# Side-chain swaps in a minibinder against a Bacillaceae DUF1798 protein

The target was a DUF1798 family protein from Bacillaceae, possibly a single domain of it, and the binder was a 76-residue minibinder. All structures and binding effects here were computed rather than measured, and they may be mistaken.

Target sequence: MDKSFILEQTKKLIEYNHRADEIFEQVKAEGKERDFYSEVKPFADDVHLLAREWAEAVKSWMKVESLSYLYPLQVDQAADNISNVAIQAFYPKTSLSRFKSHVQSVEFTLQNILREAERKLK

Starting design: SSSFLDSDEFDALYRRFFRAFFAVYEELRRRRRSSSSSSSSSDDDDDDDDPLYREMNRLFDDFSDAKRELRRRAAQ

The predicted pose of the binder on its target:
Amino acid sequence: MDKSFILEQTKKLIEYNHRADEIFEQVKAEGKERDFYSEVKPFADDVHLLAREWAEAVKSWMKVESLSYLYPLQVDQAADNISNVAIQAFYPKTSLSRFKSHVQSVEFTLQNILREAERKLK
Amino acid sequence: SSSFLDSDEFDALYRRFFRAFFAVYEELRRRRRSSSSSSSSSDDDDDDDDPLYREMNRLFDDFSDAKRELRRRAAQ
């Protein structure tokens, strides 16, 4: 298993999480929906696919490595949450506090996985 | 616990949600472009009573609940 690939996937998901947060701010300020086929669908599908591939890779890694304070359920929850966040960002009436809470939760899990990947890769 | 890895159920759930989301999202876009809102739809005061916004919020809640239930079954 290529642990550097997991590291790259985790970094990309962190980037997607930040992009979703930026999209949320822009859409909220504009107060209108973006074009579905040119903006919403490409981003949401890219995040969903990467999140699923990432979750599979991390859970496979967890079968062969002991990761501190991390469990498969948390990995699945982060993958589901970032997929939701990537869609919710485009909806102008998304709750600010709920959205930011989900972004923060995803960030926390991704940073923990990133730290473990950096520690175990030398 | 790897059912998420191999499960068509999660992909099917995502696709069904996305189709429902698309239908409501495009209706909101169409309404915004084609008609001036009546007196109830200006800022955020009346949005909580708007059926389309309520439906969108319900879709997100239902999707989250459905995914949680599917994951719970996969963990058994």
């Amino acid at each position: 298993m290529d642990k550097s690939f997991i590291l790259e996937q985790t970094k990309k998901l962190i980037e997607y999480n930040h992009r979703a947060d930026e999209i949320f701010e822009q859409v909220k300020a504009e107060g209108k929906e973006r074009d579905f086929y040119s903006e919403v669908k490409p981003f949401a599908d890219d995040v969903h696919l990467l999140a699923r591939e990432w979750a599979e890779a991390v859970k496979s890694w967890m079968k062969v490595e002991s990761l501190s304070y991390l469990y498969p359920l948390q990995v699945d929850q982060a993958a589901d949450n970032i997929s939701n966040v990537a869609i919710q960002a485009f909806y102008p009436k998304t709750s600010l506090s709920r959205f930011k809470s989900h972004v923060q939760s995803v960030e926390f899990t991704l940073q923990n996985i990133l730290r473990e990947a950096e520690r175990k890769l030398k | 616990s790897s059912s998420f890895l191999d499960s068509d159920e999660f992909d099917a759930l995502y696709r069904r949600f996305f189709r429902a989301f698309f239908a409501v999202y495009e209706e909101l876009r169409r309404r915004r472009r084609s008609s001036s809102s009546s007196s109830s739809s200006s800022d955020d005061d009346d949005d909580d009573d708007d059926p389309l916004y309520r439906e969108m919020n319900r879709l997100f809640d239902d999707f989250s609940d459905a995914k949680r239930e599917l994951r719970r079954r996969a963990a058994q």

The starting design laid two helices, joined by a loop rich in serine and aspartate, against the target. On binder helix 1, Phe17, Phe18, Phe21 and Phe22 covered a largely hydrophobic patch around target Phe36 and Ile87. Farther along, binder Tyr25, Arg29 and Arg32 met the target loop from Gly31 to Asp35.

On binder helix 2, Tyr53, Met56, Asn57 and Phe60 gathered around target Tyr91, while binder Lys67 and Arg71 reached an acidic patch formed by target Asp76 and Asp80. Each round made swaps in the best binder so far, called the parent, and was judged against it.

## 1. Asp11 to Asn and Arg29 to Tyr

Swapping Asp11 to Asn and Arg29 to Tyr was predicted to diminish binding sharply. In the parent, these helix 1 residues formed salt bridges with target Arg52 and Asp35, respectively. The swaps removed their charges and put a bulky ring beside the target loop. The variant could not be placed reliably on the target, so the cause remained unclear, and the parent was kept.

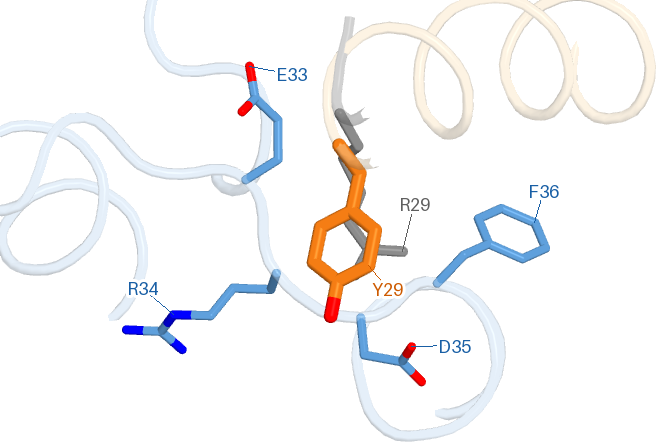
Binder Arg29 to Tyr beside target Glu33, Arg34, Asp35 and Phe36, with the old side chain in gray, the new one in orange and target residues in blue. Dashes in these pictures mark polar contacts in a single prediction; the discussion ignores those that don't recur across predictions.

## 2. Phe10 to Arg and Ser41 to Asn

Swapping Phe10 to Arg and Ser41 to Asn was predicted to boost binding greatly. On helix 1, Phe10 had only grazed target Arg52, whereas the arginine formed a salt bridge with target Asp80. Binder loop position 41 made no lasting contact before or after.

Elsewhere, binder Tyr14 gained a hydrogen bond to the backbone of target Asp45, binder Arg71 settled against target Gln77, and binder Asp11 lost its bridge to target Arg52. A positive charge at the acidic patch was the likeliest source of the gain, though neither swap was tested alone. Both were carried forward.

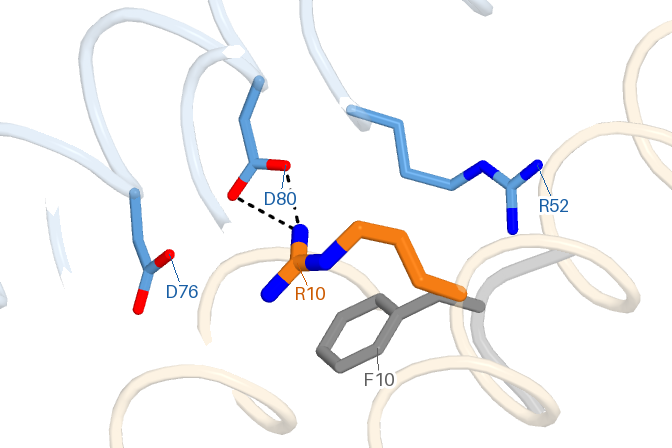
Binder Phe10 to Arg with target Arg52, Asp76 and Asp80.

## 3. Phe60 to Tyr

With Phe60 changed to Tyr, predicted binding was greatly reduced. This helix 2 ring had nestled against target Ile87, Gln88 and Tyr91, and the variant had no dependable bound arrangement. Tyrosine adds only a hydroxyl, which suggested that the site lacked either room or a hydrogen-bonding partner for it. Phe60 stayed.

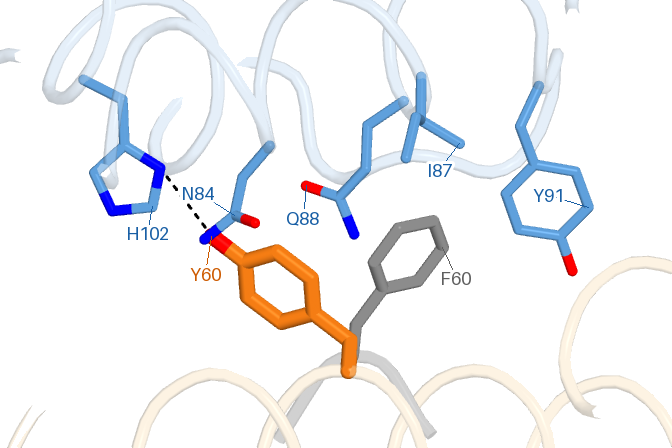
Binder Phe60 to Tyr among target Asn84, Ile87, Gln88 and Tyr91.

## 4. Tyr25 to Phe and Arg29 to Ala

Together, Tyr25 to Phe and Arg29 to Ala were predicted to impair binding severely. Phe25 still lay against target Glu33 and Phe90, but without a hydroxyl it lost the hydrogen bonds to the backbone of target Arg34 and Phe90. One turn along helix 1, Ala29 gave up the salt bridge to target Asp35 and scarcely reached the loop.

Binder Asp11 regained its bridge to target Arg52. Removing neighbouring polar anchors at once may have loosened this parent's hold on the target loop. Neither swap was kept.

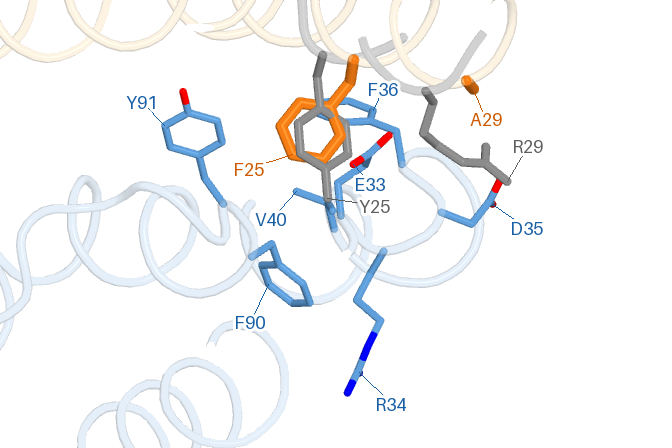
Binder Tyr25 to Phe and Arg29 to Ala with target Glu33, Arg34, Asp35, Phe36 and Phe90.

## 5. Asp46 to Ser

Changing Asp46 to Ser left predicted binding essentially unchanged. Neither side chain engaged the target steadily from this spot in the binder loop, which probably explained why the charge mattered little. The bridge from binder Asp11 to target Arg52 returned without evident benefit, and the parent was retained.

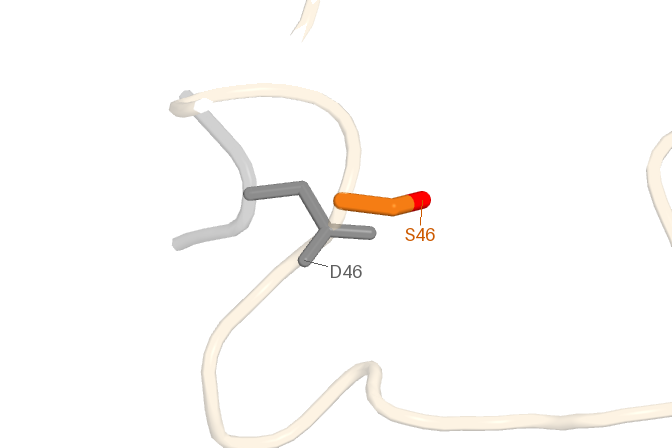
Binder Asp46 to Ser, with no target residue near enough to draw.

## 6. Asp47 to Gly and Tyr53 to Val

The pair Asp47 to Gly and Tyr53 to Val was predicted to diminish binding greatly. Asp47, in the binder loop, had formed a salt bridge with target Lys93, while Tyr53 on helix 2 rested against target Tyr91 and Lys93. Glycine has no charge to offer, and valine is shorter than tyrosine and less suited to a helix. Either could have contributed, but the variant's placement was too uncertain to tell. The parent stood.

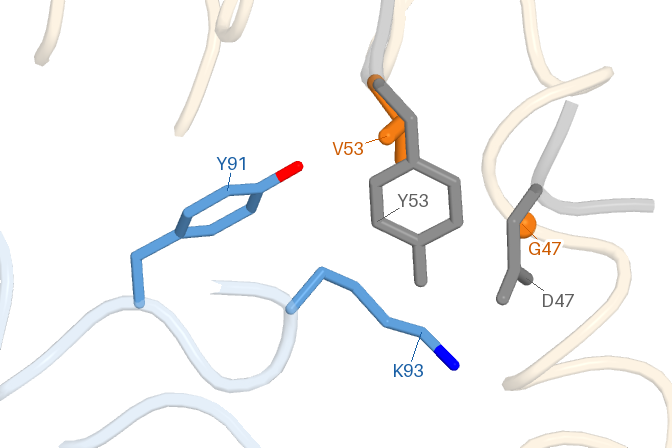
Binder Tyr53 to Val and Asp47 to Gly, overlaid on the parent's pose, near target Tyr91 and Lys93.

## 7. Arg32 to Asp and Tyr53 to Asp

After the swaps Arg32 to Asp and Tyr53 to Asp, predicted binding was much reduced. On helix 1, Arg32 had lain along target Lys32 and paired with target Glu33, and the aspartate now put a negative charge beside that glutamate. Binder Asp53 traded aromatic packing for a hydrogen bond to target Tyr91 and a salt bridge with target Lys93.

Binder Tyr25 also lost its bond to the backbone of target Phe90. Repulsion and lost packing plausibly outweighed the new polar contacts, and both swaps were dropped.

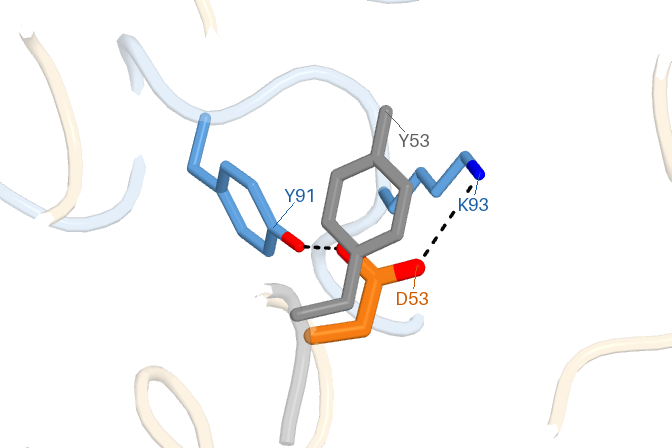
Binder Tyr53 to Asp beside target Tyr91 and Lys93.

## 8. Arg10 to Leu and Arg71 to Ile

Changing Arg10 to Leu and Arg71 to Ile was predicted to impair binding heavily. The arginines had converged on target Asp80 from separate helices, each forming a salt bridge. Leu10 merely brushed target His48, and Ile71 touched target Asp76 but no longer target Leu73 or Gln77. Binder Asp11 recovered its bridge to target Arg52, while binder Arg32 slipped off target Lys32. Hydrophobic side chains seemed a poor match for the acidic patch, though the cost could not be divided between them. The arginines stayed.

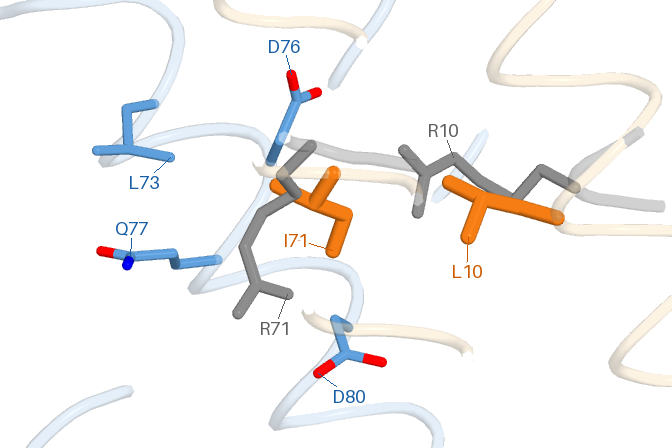
Binder Arg71 to Ile and Arg10 to Leu with target Leu73, Asp76, Gln77 and Asp80.

## 9. Asp11 to Glu and Phe22 to Arg

Together, Asp11 to Glu and Phe22 to Arg were predicted to improve binding. On helix 1, Asp11 had hardly reached target His48, while the longer glutamate hydrogen-bonded to it. Arg22 kept the contact with target Phe36 but lost the ring's packing against target Tyr37. The glutamate's extra reach may have helped, with arginine's long chain standing in for part of the ring, but their effects were not separated. Both entered the parent.

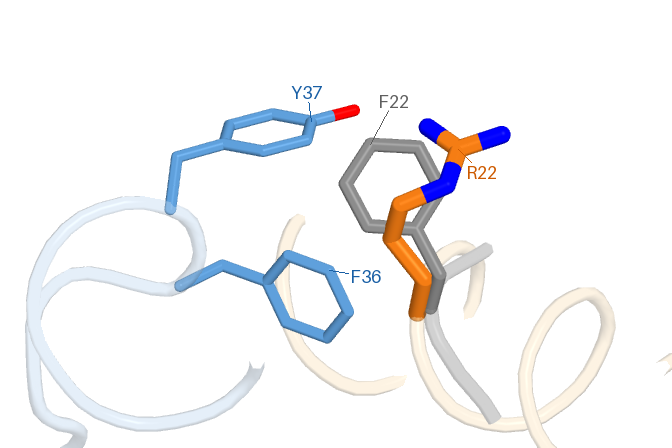
Binder Phe22 to Arg beside target Phe36 and Tyr37.

## 10. Leu28 to Ile and Asn57 to Phe

With Leu28 changed to Ile and Asn57 to Phe, predicted binding was reduced. Leu28 on helix 1 had leaned on target Glu33, which isoleucine only skimmed. On helix 2, Phe57 lost the hydrogen bond to target Tyr91 and made just glancing contact with target Lys93. A poorer fit of the beta-branched isoleucine, or a large ring with little to cover, might have been responsible. The parent was kept.

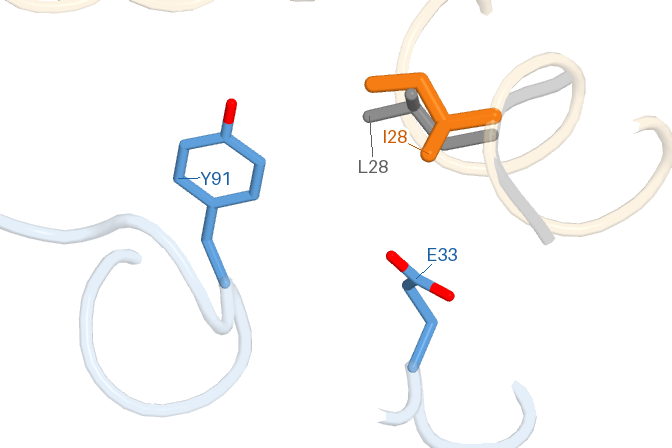
Binder Leu28 to Ile near target Glu33 and Tyr91.

## 11. Glu26 to Lys and Arg32 to Leu

The helix 1 swaps Glu26 to Lys and Arg32 to Leu were predicted to diminish binding steeply. Glu26 had touched target Phe36, and Arg32 had bonded to the backbone of target Gly31 and paired with target Glu33. Leucine's side chain can do neither. No trustworthy pose emerged, and the charge reversal at position 26 may also have hurt, but the result echoed round 7 in suggesting a role for binder Arg32. Both swaps were discarded.

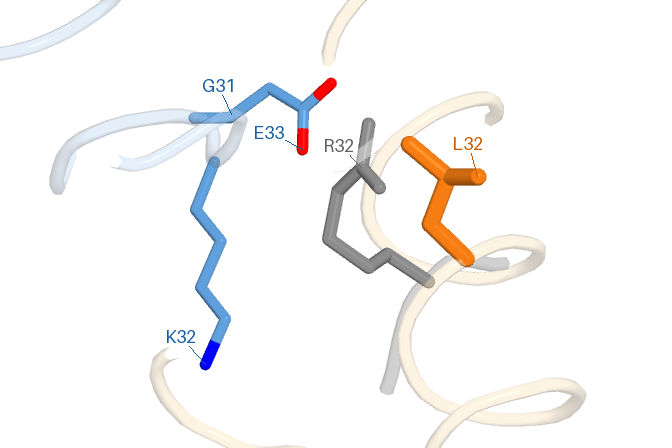
Binder Arg32 to Leu, overlaid on the parent's pose, with target Gly31, Lys32 and Glu33.

## 12. Lys67 to Gln

The single swap Lys67 to Gln was predicted to boost binding. In the parent, this helix 2 lysine lay against target Asp80 and hydrogen-bonded to its backbone. Glutamine kept the packing and bonded to target Asn84 instead. The lysine had formed no salt bridge, so a neutral amide may have suited a spot where binder Arg10 and Arg71 already supplied positive charge. Gln67 was carried forward.

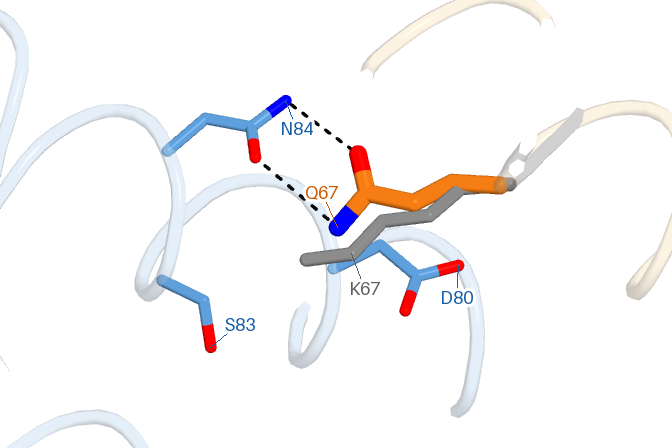
Binder Lys67 to Gln with target Asp80, Ser83 and Asn84.

## 13. Phe18 to Met and Tyr25 to Phe

After Phe18 to Met and Tyr25 to Phe, predicted binding was about the same. The flexible methionine preserved helix 1 contacts with target Phe36, Lys41 and Ile87, though not target Ala44. Phe25 again lost its bonds to the target backbone, but kept its packing and added target Phe36.

Binder Tyr14 and Arg22 gained contacts with target Asp45 and Tyr37, respectively, which perhaps compensated. Unlike in round 4, binder Arg29 also remained available to hold the target loop. The swaps were not adopted.

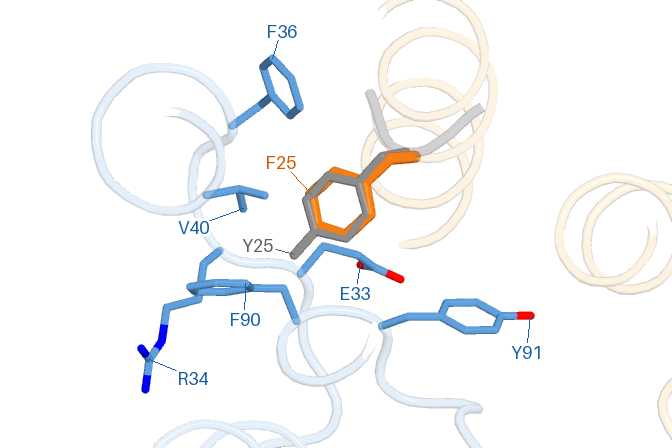
Binder Tyr25 to Phe among target Glu33, Arg34, Phe36, Val40 and Phe90.

## 14. Arg33 to Glu and Leu70 to Val

Swapping binder Arg33 to Glu and Leu70 to Val was predicted to leave binding much as it was. These positions, on helices 1 and 2, had no persistent target contact in either form, which probably made even a charge reversal tolerable. Binder Arg10 picked up a salt bridge with target Asp76, but the parent was not replaced.

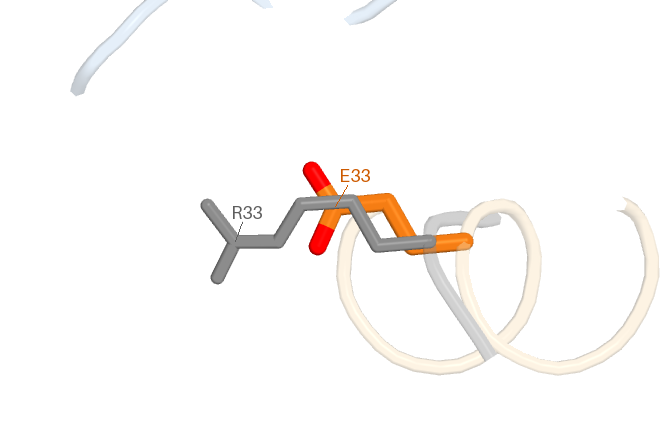
Binder Arg33 to Glu, with no target residue close enough to show.

## 15. Arg29 to Ala and Asp46 to Ser

Combining Arg29 to Ala with Asp46 to Ser left predicted binding roughly level. Ala29 still touched target Glu33 but lost the salt bridge to target Asp35, and binder position 46 remained unengaged. That bridge therefore looked dispensable here. With rounds 4 and 13, this suggested that binder Tyr25 and Arg29 could cover for each other, although the parent had also changed since round 4. Neither swap was kept.

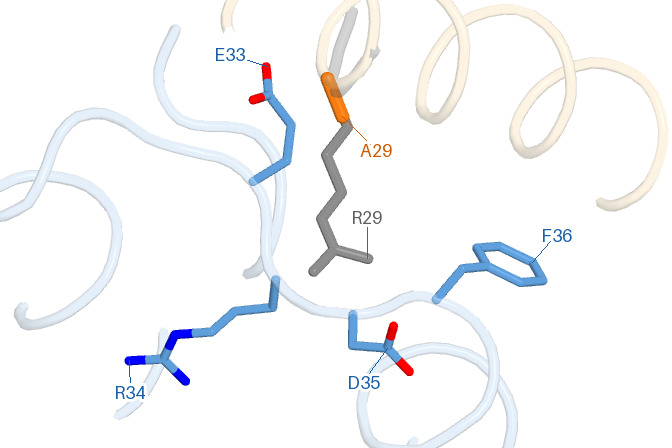
Binder Arg29 to Ala beside target Glu33, Arg34, Asp35 and Phe36.

## 16. Ser64 to Glu

Changing Ser64 to Glu made no clear difference to predicted binding. The helix 2 serine had only brushed target Asn84, whereas glutamate hydrogen-bonded to target Gln88 and formed a salt bridge with target Arg98. The contacts alone did not explain the flat result, though the cost of taking a flexible, charged side chain out of water may have offset them. Ser64 stayed.

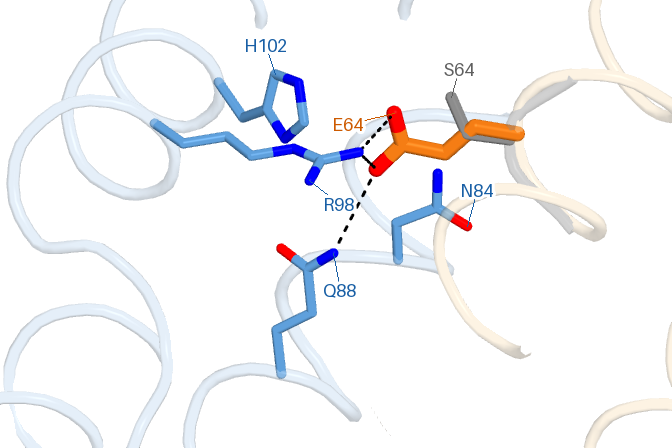
Binder Ser64 to Glu with target Asn84, Gln88, Arg98 and His102.

## 17. Asn57 to Asp

With Asn57 changed to Asp, predicted binding was essentially unchanged. The similarly sized aspartate lost the hydrogen bond from helix 2 to target Tyr91, so that bond appeared to contribute little. The decline in round 10 thus more likely came from the bulky phenylalanine or from Leu28 to Ile. The parent was retained.

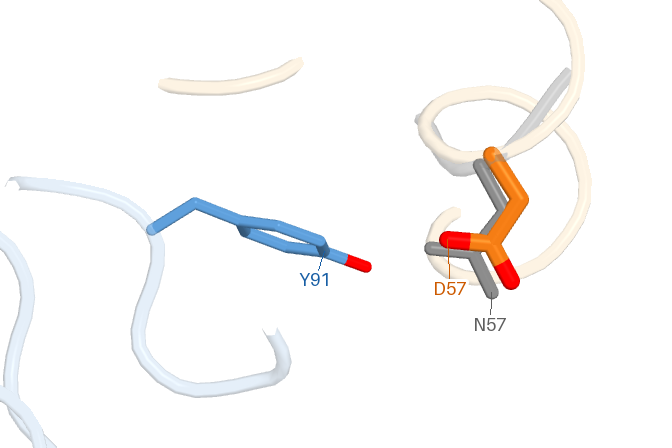
Binder Asn57 to Asp beside target Tyr91.

## The final design

The best design came from round 12 and carried Phe10 to Arg, Asp11 to Glu, Phe22 to Arg, Ser41 to Asn and Lys67 to Gln. Its predicted binding was greatly improved over the start, and its interface was modelled with confidence. In that model, binder Arg22 also hydrogen-bonded to target Tyr37. Binder Arg10 and Arg15 bridged to target Asp80 and Asp45, despite lying near the like charges of target Arg52 and Lys41.

Final design: SSSFLDSDEREALYRRFFRAFRAVYEELRRRRRSSSSSSSNSDDDDDDDDPLYREMNRLFDDFSDAQRELRRRAAQ

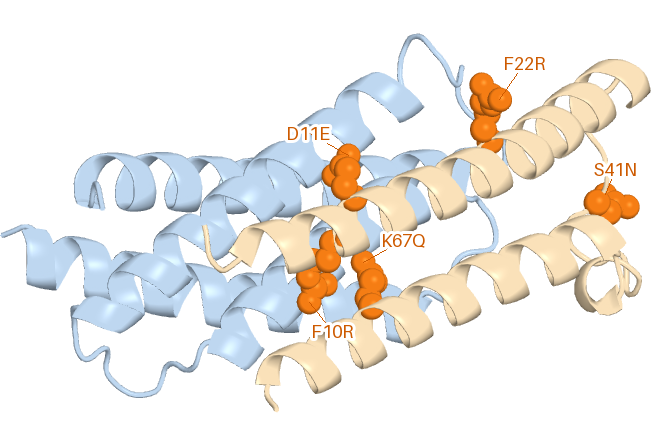
The whole final complex, with the target in pale blue, the binder in pale orange and side chains that differ from the start as orange spheres.

## What this target wants from a binder

The predictions favored a hydrophobic centre over target Phe36, Ile87 and Tyr91, supplied by binder Phe17, Phe18, Phe21, Tyr53, Met56 and Phe60. The evidence was clearest for phenylalanine at position 60. Tyr53 was only changed alongside other residues, methionine was tolerated at 18 in one pairing, and positions 17, 21 and 56 went untested.

Around that centre, they favored arginines at binder positions 10 and 71 facing target Asp80, and at 32 facing target Glu33, all inferred from paired swaps. Glutamine was preferred to lysine at binder position 67, beside target Asn84, and binder Glu11 and Arg22 were favored as a pair. Binder positions 33, 46, 64 and 70 tolerated the swaps tried, so an added salt bridge did not guarantee a predicted gain.

The predictions argued against a hydroxyl on binder Phe60, hydrophobic replacements for the arginines at the acidic patch, a negative charge facing target Glu33, smaller side chains at binder position 53, and stripping the polar groups from binder Tyr25 and Arg29 together.